Fitting a nanobody to the SRCR domain of human neurotrypsin

The surface this nanobody covers on the SRCR domain of human neurotrypsin spans several strands and their neighboring loops. The strands present two arginines near a glutamate, while one loop offers a hydrophobic patch of leucine and isoleucine. All structures and outcomes here are computed predictions, and none comes from an experiment.

Target sequence: VRLRGGKNEFEGTVEVYASGVWGTVCSSHWDDSDASVICHQLQLGGKGIAKQTPFSGLGLIPIYWSNVRCRGDEENILLCEKDIWQGGVCPQKMAAAVTCSF

Starting nanobody: QLQLVESGGGLVQAGGSLRLSCTASGFADIMGWFRQGPGKEREFVASIYSDGSSGYYADSVKGRFTISRDNAKNTLYLQMNSLKSEDTAVYYCATEKYYYDDDFFGKIDAYWGKGTRVTVSS

Co-folded model of the target and the binder:
Amino acid sequence: VRLRGGKNEFEGTVEVYASGVWGTVCSSHWDDSDASVICHQLQLGGKGIAKQTPFSGLGLIPIYWSNVRCRGDEENILLCEKDIWQGGVCPQKMAAAVTCSF
Amino acid sequence: QLQLVESGGGLVQAGGSLRLSCTASGFADIMGWFRQGPGKEREFVASIYSDGSSGYYADSVKGRFTISRDNAKNTLYLQMNSLKSEDTAVYYCATEKYYYDDDFFGKIDAYWGKGTRVTVSS
């Protein structure tokens, strides 16, 4: 997992690596528990705040997951429950993003 | 203003190969190729990040086309092999630049080249 596009290293769009390609997460039901798992996994602080950012308008970046449902104490995002993206419409048309703080 | 200039288009026989290039006037983190065939809408072909990860491809070109880039030259490439008549199109280089504000209200600016024409004869 990585953060892309933020103002600094403590924030950005969440990207996940699958099949050799980085992709995004639909922000449906994206919350602070999910964000905190990302921030802990990246060692960027213990408090994550869920944010949203636009998807690629041209479709240059794939979408991999939706409805990520972390408890908040998982060691990495792969251990959280989530839906595999199968196409369709992301309700808010926004990708999952985070802001991390210590 | 980021500028993108494609080159390498031409006439090629079916089964042949062609390599397209796109030079950007500055750094672009994600770059991609699109194409528009006669009477068709523009469609995605492939994209690639600057970080050395693998390219992302449309199903219609997987296994035949390879996207790559040279970050030192700000140049994007598309190696097209096993060309078919259906690949005939104007090929466009494109990128997006993302802007964030304090509330994560991102703006996304798209940048396009003018295209290079590829014709595949049977």

Numbering is sequential along each chain, not by an antibody scheme, and residues belong to the binder unless marked as the target's. Each variant makes one or more swaps in the running best, which is initially the starting nanobody.

1. Problem: True or false: p.Ser54Tyr with p.Ala110Val is predicted to favor binding relative to the running best. Solution: False; the pair is predicted to disfavor it. In the running best, Ser54 shares a backbone hydrogen bond with target Gly20, and Ala110 rests against target Leu58. The variant cannot be placed reliably on the target, so its contacts offer no explanation and neither swap can be singled out.

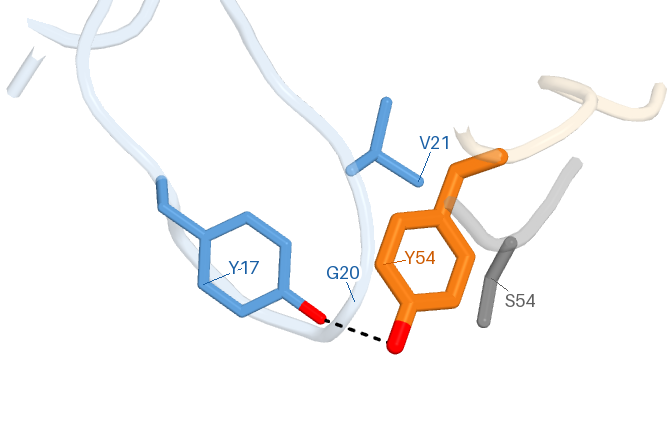
The p.Ser54Tyr swap, with the old side chain in gray, the new one in orange, and target Tyr17, Gly20 and Val21 in blue. Dashes in these pictures mark polar contacts in a single prediction; the description keeps to bonds found in a majority of the models.

2. Problem: Would p.Gly52Asp with p.Ala110Val help or hurt the predicted interaction? Solution: Neither, really, so the running best stands. Asp52 forms a salt bridge to target Arg2 where glycine has no lasting contact, but Asp51 loses its own bridge to that arginine, suggesting that one carboxylate merely replaces another. Val110 meets target Leu58 as alanine does.

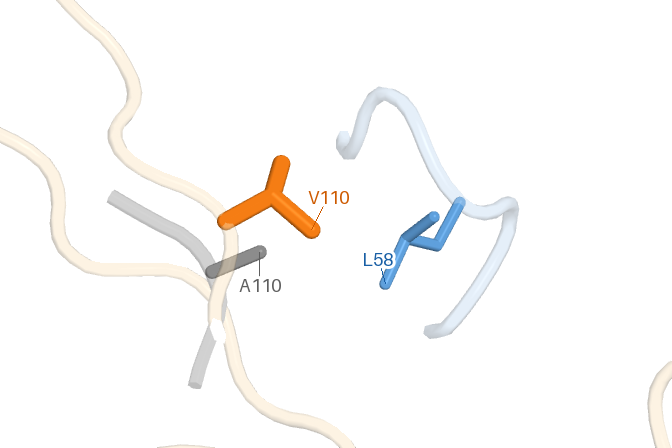
The p.Ala110Val swap beside target Leu58.

3. Problem: Where does the variant with p.Ile30Leu and p.Ser47Glu land relative to the running best? Solution: Far below it in predicted binding. Ile30 lies against target Leu60 and Ile61, while Ser47 touches target Leu60 and hydrogen-bonds to its backbone. No dependable pose emerges after the swaps. A long, charged glutamate may fit poorly against this hydrophobic loop, although reshaping position 30 could also contribute.

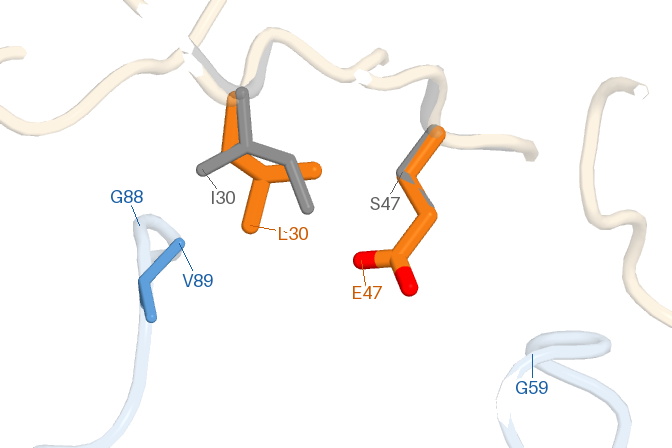
The p.Ile30Leu and p.Ser47Glu swaps, with the old binder overlaid on the new pose near target Gly59, Gly88 and Val89.

4. Problem: Rate p.Asp29Ser with p.Glu96Asn: helps, hurts, or neutral? Solution: Hurts badly, by prediction. Asp29 forms a salt bridge with target Arg4, and Glu96 hydrogen-bonds to target Ser56 and the backbone of target Gly57 and Leu58. The variant's placement is uncertain. Shorter, uncharged side chains plausibly give up both anchors, but their shares of the loss cannot be separated.

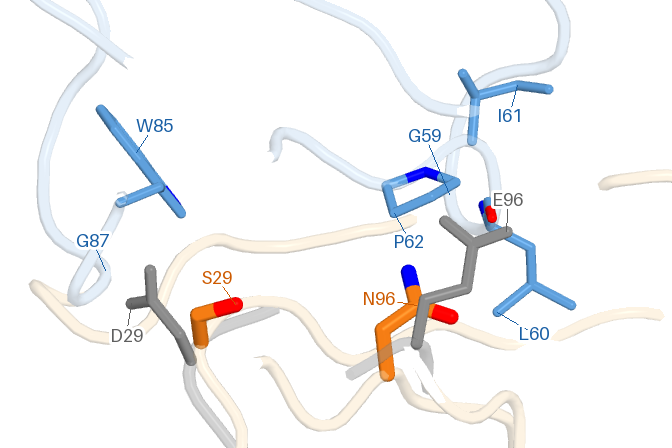
The p.Glu96Asn and p.Asp29Ser swaps, with the old binder overlaid on the new pose near target Gly59, Leu60, Ile61, Pro62 and Trp85.

5. Problem: True or false: p.Gly32Ile with p.Gly106Ile is expected to favor binding over the running best. Solution: False; it is expected to disfavor binding greatly. Gly32 just grazes target Leu60, as Gly106 does target Pro54. With two isoleucines, no convincing pose is found. One or both sites may lack room for a bulky, branched side chain.

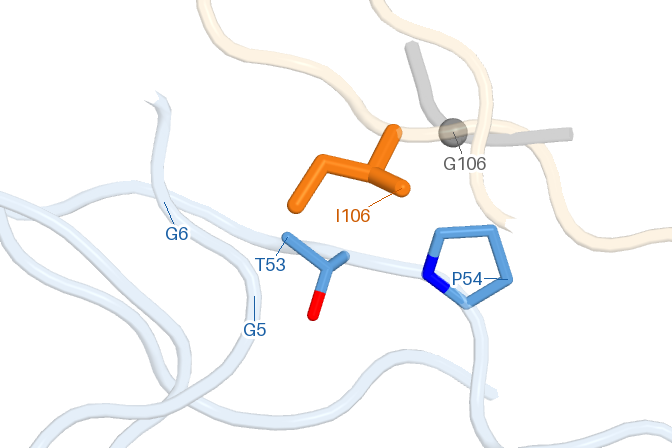
The p.Gly106Ile swap with target Gly5, Gly6, Thr53 and Pro54.

6. Problem: Would p.Tyr49Arg with p.Tyr99Ser help or hurt the modelled interaction? Solution: Help, and both swaps enter the running best. Tyr49 contacts target Arg4 and Ile61 and hydrogen-bonds to target Glu15. Arg49 makes a salt bridge to that glutamate, which seems to outweigh the nearby positive charges of target Arg2 and Arg4. Position 99 has no stable contact before or after, but it may act indirectly: Phe105 gains target Thr53 and Ala97, while Asp102 loses its bridge to target Lys7. Neither swap earns sole credit.

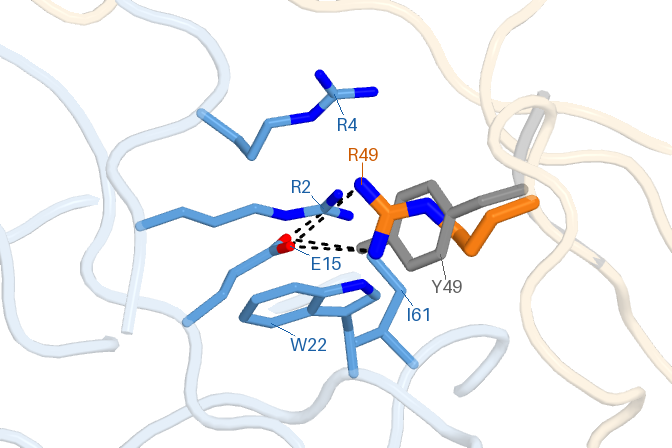
The p.Tyr49Arg swap among target Arg2, Arg4, Glu15, Trp22 and Ile61.

7. Problem: Where does the variant with p.Ser54Tyr and p.Tyr98Leu land against the running best? Solution: On par in predicted binding, and it is not kept. Tyr54 retains the bond to target Gly20, as suits an interaction between backbones. Tyr98 touches target Gly5 and hydrogen-bonds to target Thr13, whereas Leu98 leans on target Pro54. Tyr100 takes over the bond to that threonine, perhaps compensating.

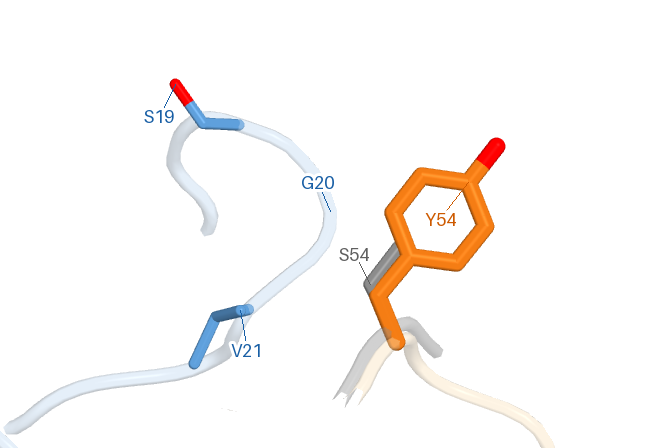
The p.Ser54Tyr swap near target Ser19, Gly20 and Val21.

8. Problem: Rate p.Lys107Glu: helps, hurts, or neutral? Solution: Neutral in the prediction, so Lys107 stays. Neither side chain holds a contact with the target, which probably explains why reversing the charge matters so little. Nearby, Asp103 gains a salt bridge to target Lys7 as Tyr100 loses touch with it.

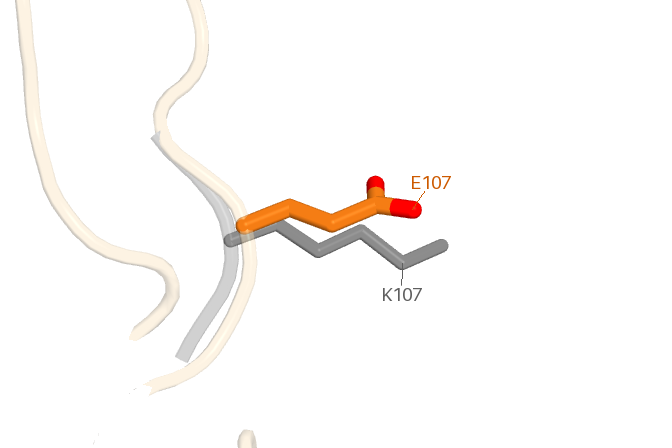
The p.Lys107Glu swap, with no target residue close enough to draw.

9. Problem: True or false: relative to the running best, p.Glu96Met is predicted to favor binding. Solution: False; predicted binding worsens. Methionine keeps glutamate's packing against target Leu58 and Leu60 but loses the hydrogen bonds to target Ser56 and the loop backbone. This lone swap suggests that the loop, despite its leucines, also needs a polar partner.

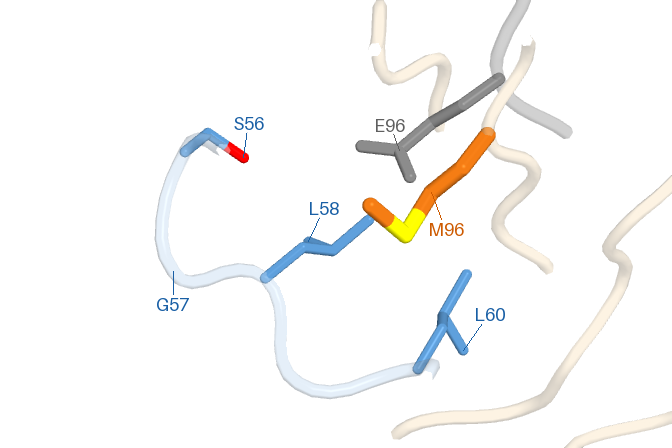
The p.Glu96Met swap with target Ser56, Gly57, Leu58 and Leu60.

10. Problem: Would p.Ser54Arg with p.Phe105Tyr help or hurt the computed interaction? Solution: Neither, and the running best is unchanged. Arg54 preserves the backbone bond to target Gly20. Phe105 lies against target Gly12, Lys51, Thr53 and Ala97; tyrosine keeps most of this and adds hydrogen bonds, including to target Glu11 and Thr99. These may only repay the cost of taking polar groups out of water.

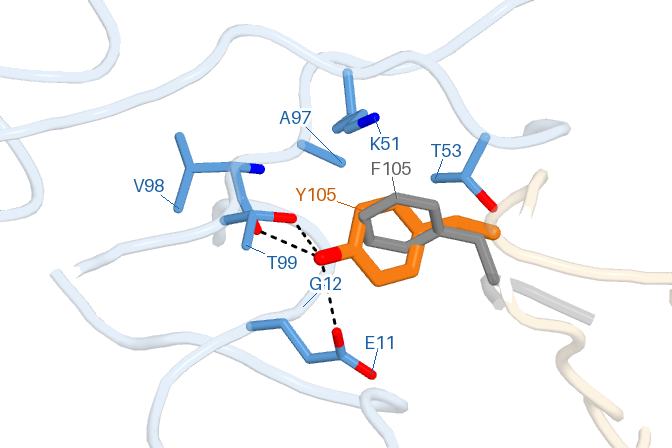
The p.Phe105Tyr swap among target Glu11, Lys51, Thr53, Ala97, Val98 and Thr99.

11. Problem: Where does the p.Arg49Ile variant land relative to the running best? Solution: Far below it, by prediction. Isoleucine contacts target Arg2 and Trp22 and relieves the crowding of positive charges, but it forfeits the salt bridge to target Glu15. Tyrosine and arginine can both bond to that glutamate and isoleucine cannot, so partnering it appears to be this position's main job.

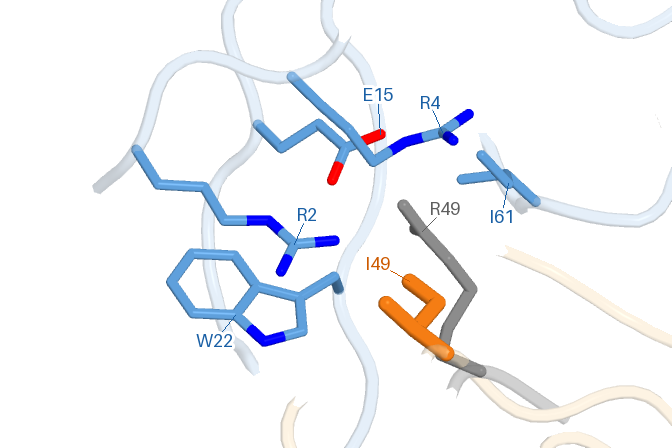
The p.Arg49Ile swap among target Arg2, Arg4, Glu15, Trp22 and Ile61.

12. Problem: Rate p.Ser47Leu: helps, hurts, or neutral? Solution: Hurts predicted binding severely. Leucine lacks the hydroxyl with which Ser47 bonds to the backbone of target Leu60, and the variant has no trustworthy pose. Although a hydrophobic residue might seem a natural neighbor for leucine, this site apparently requires small size, the hydrogen bond, or both.

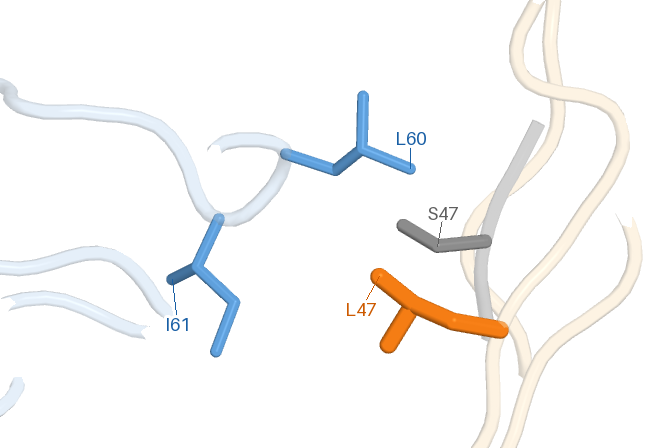
The p.Ser47Leu swap beside target Leu60 and Ile61.

13. Problem: True or false: p.Gly106Ala with p.Ala110Val is expected to favor binding over the running best. Solution: True, and both swaps carry forward. Gly106 skims target Pro54, and Ala106 also brushes target Thr53. Val110 keeps alanine's contact with target Leu58. Modest extra bulk may improve the fit, or replacing glycine may steady the binder's loop. Valine brings no gain in variants 1 and 2, but neither swap is tested alone, so the credit stays with the pair.

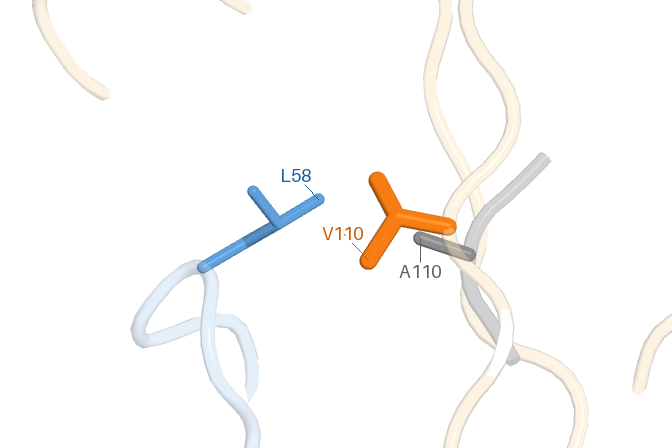
The p.Ala110Val swap next to target Leu58.

14. Problem: Would p.Ser47Val with p.Ser53Trp help or hurt the predicted interaction? Solution: Hurt, by a large margin. Ser47 bonds to the backbone of target Leu60, and Ser53 lightly contacts target Tyr17, Gly20 and Trp22. The variant finds no reliable placement. Tryptophan may crowd its site, though the result also matches the steep losses in both other variants that replace Ser47.

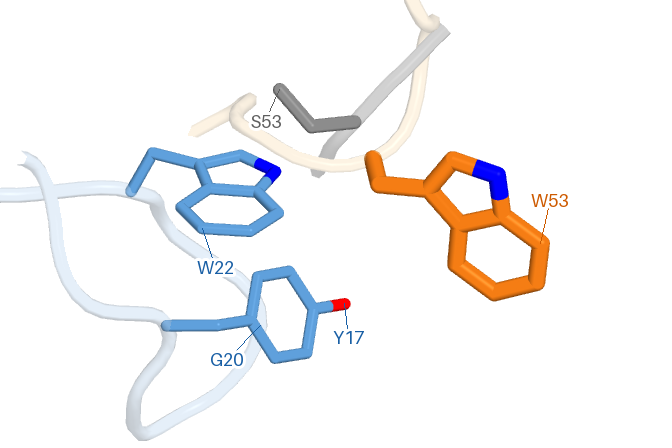
The p.Ser53Trp swap with target Tyr17, Gly20 and Trp22.

15. Problem: Where does the variant with p.Ser54Tyr and p.Phe105Gln land against the running best? Solution: Below it in modelled binding. Tyr54 keeps the backbone bond to target Gly20. Phe105 covers target Glu11, Gly12, Lys51 and Thr53, while Gln105 holds none of them. Losing the ring is the likelier cause, since variant 7 tolerates Tyr54 and variant 10 tolerates aromatic Tyr105.

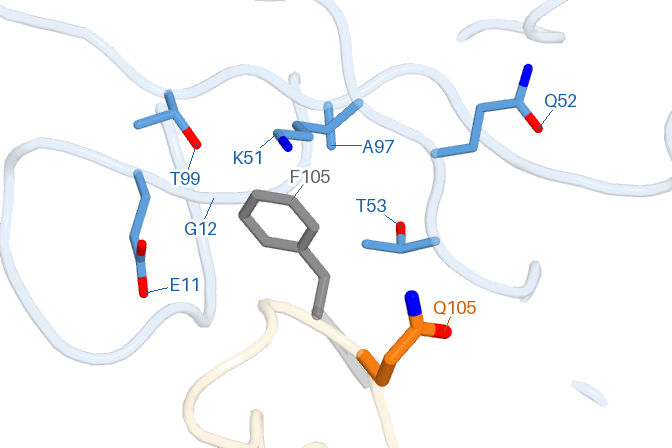
The p.Phe105Gln swap among target Glu11, Gly12, Lys51, Gln52 and Thr53.

16. Problem: Rate p.Tyr100Asn with p.Val110Trp: helps, hurts, or neutral? Solution: Hurts, according to the prediction. Tyr100 rests on target Gly5 and Gly6, whereas Asn100 makes no persistent contact. Trp110 retains target Leu58 and adds a hydrogen bond to the backbone of target Ser56, but Phe105 loses target Gly12 and Thr53. The large indole or the short asparagine may shift the binder's loop; the pair does not reveal which.

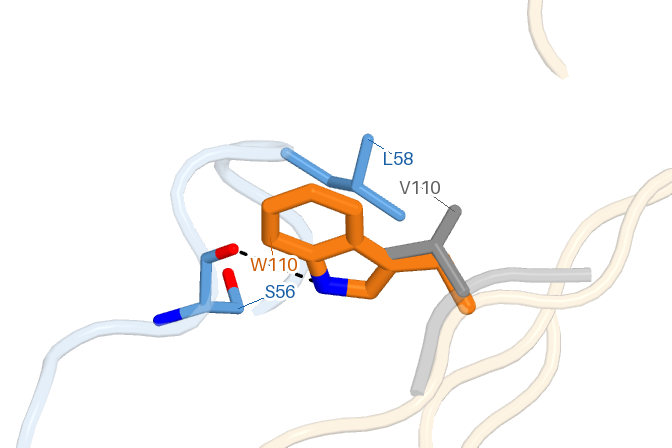
The p.Val110Trp swap beside target Ser56 and Leu58.

17. Problem: True or false: p.Tyr98Leu alone is predicted to favor binding relative to the running best. Solution: False; it is predicted to disfavor it. Tyr98 now only grazes target Ile61, and leucine settles against target Pro54. Tyr100 gains hydrogen bonds to target Thr13 and Thr53, while Phe105 loses target Gly12 and Thr53. That rearrangement may be the cost. Variant 7 includes the same swap and breaks even, so its effect seems to depend on the surrounding sequence.

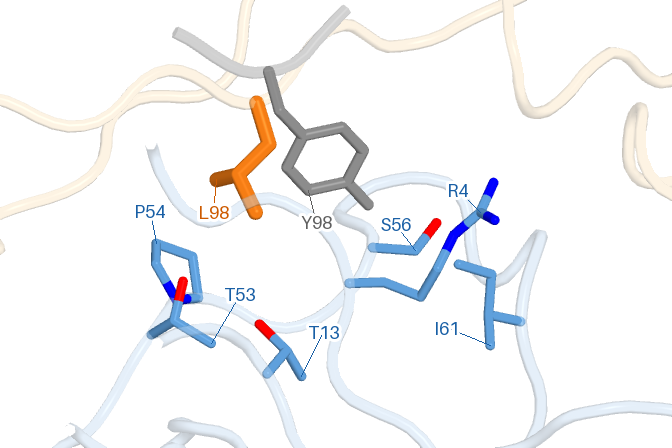
The p.Tyr98Leu swap with target Thr13, Thr53, Pro54 and Ile61.

18. Problem: Would p.Tyr100Gln help or hurt the computed interaction? Solution: Help, and this variant becomes the running best. Tyrosine lies on target Gly5 and Gly6, while glutamine scarcely reaches the first of them. The benefit may therefore be indirect: Tyr98 now packs against target Thr53 and hydrogen-bonds to it, although Glu96 loses its packing against target Ser56.

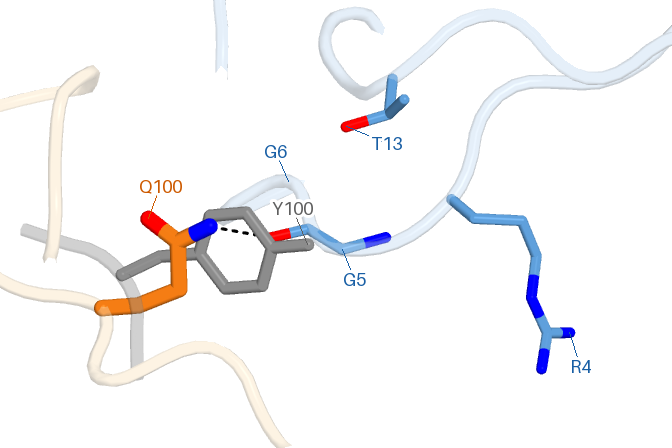
The p.Tyr100Gln swap near target Arg4, Gly5, Gly6 and Thr13.

19. Problem: Where does the variant with p.Ser54Leu and p.Asp102Gln land relative to the running best? Solution: Below it in predicted binding. Leu54 maintains the backbone bond to target Gly20. Asp102 bonds through its backbone to target Lys7, but Gln102 lets go, and the hydrogen bonds from Tyr98 to target Thr53 and Asp51 to target Trp22 also disappear. Aspartate may help shape its loop, though Leu54 could share the blame.

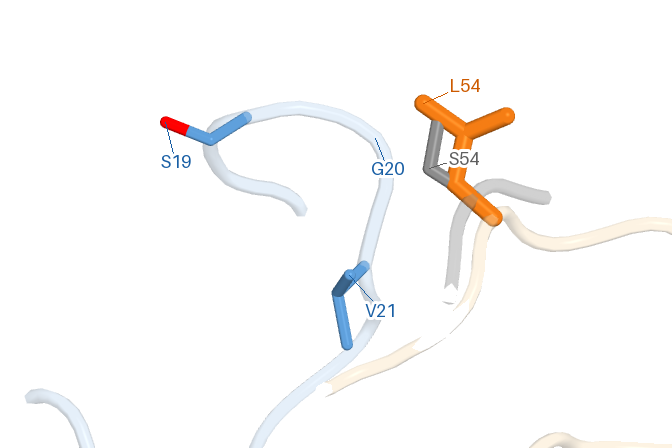
The p.Ser54Leu swap near target Ser19, Gly20 and Val21.

The overall best is variant 18, which carries p.Tyr49Arg, p.Tyr99Ser, p.Tyr100Gln, p.Gly106Ala and p.Ala110Val. It is predicted to bind far better than the starting nanobody, and its interface is modelled with confidence.

Final sequence: QLQLVESGGGLVQAGGSLRLSCTASGFADIMGWFRQGPGKEREFVASIRSDGSSGYYADSVKGRFTISRDNAKNTLYLQMNSLKSEDTAVYYCATEKYSQDDDFFAKIDVYWGKGTRVTVSS

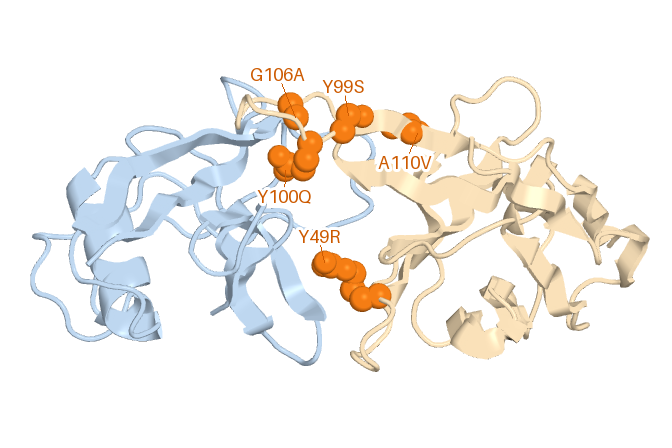
The whole final complex, with the target in pale blue, the binder in pale orange, and side chains that differ from the start as orange spheres.

At the target's hydrophobic loop, the predictions favor nonpolar cover with well-placed hydrogen bonds. Binder Ile30, Phe34, Phe44, Val110 and Trp112 together cover target Leu58, Leu60 and Ile61, flanked by binder Tyr56 and Ile108. Position 47 does best as a small serine bonding to the backbone of target Leu60, and position 96 as a glutamate bonding to target Ser56.

On the strands, they favor matched charges: Arg49 for target Glu15, Asp29 for target Arg4, and Asp51 for target Arg2. In the binder's long loop, they favor an aromatic ring at 105, Tyr98 alongside Gln100, and modest side chains at 106 and 110. Position 54 contacts the target largely through its backbone and 107 makes no lasting contact, and no variant changing either improves the prediction.

The predictions argue against enlarging Ser47, putting nonpolar side chains at 49 or 96, and placing bulky residues at both 32 and 106. They also caution against judging a swap by its new contacts alone, since its neighbors may lose theirs.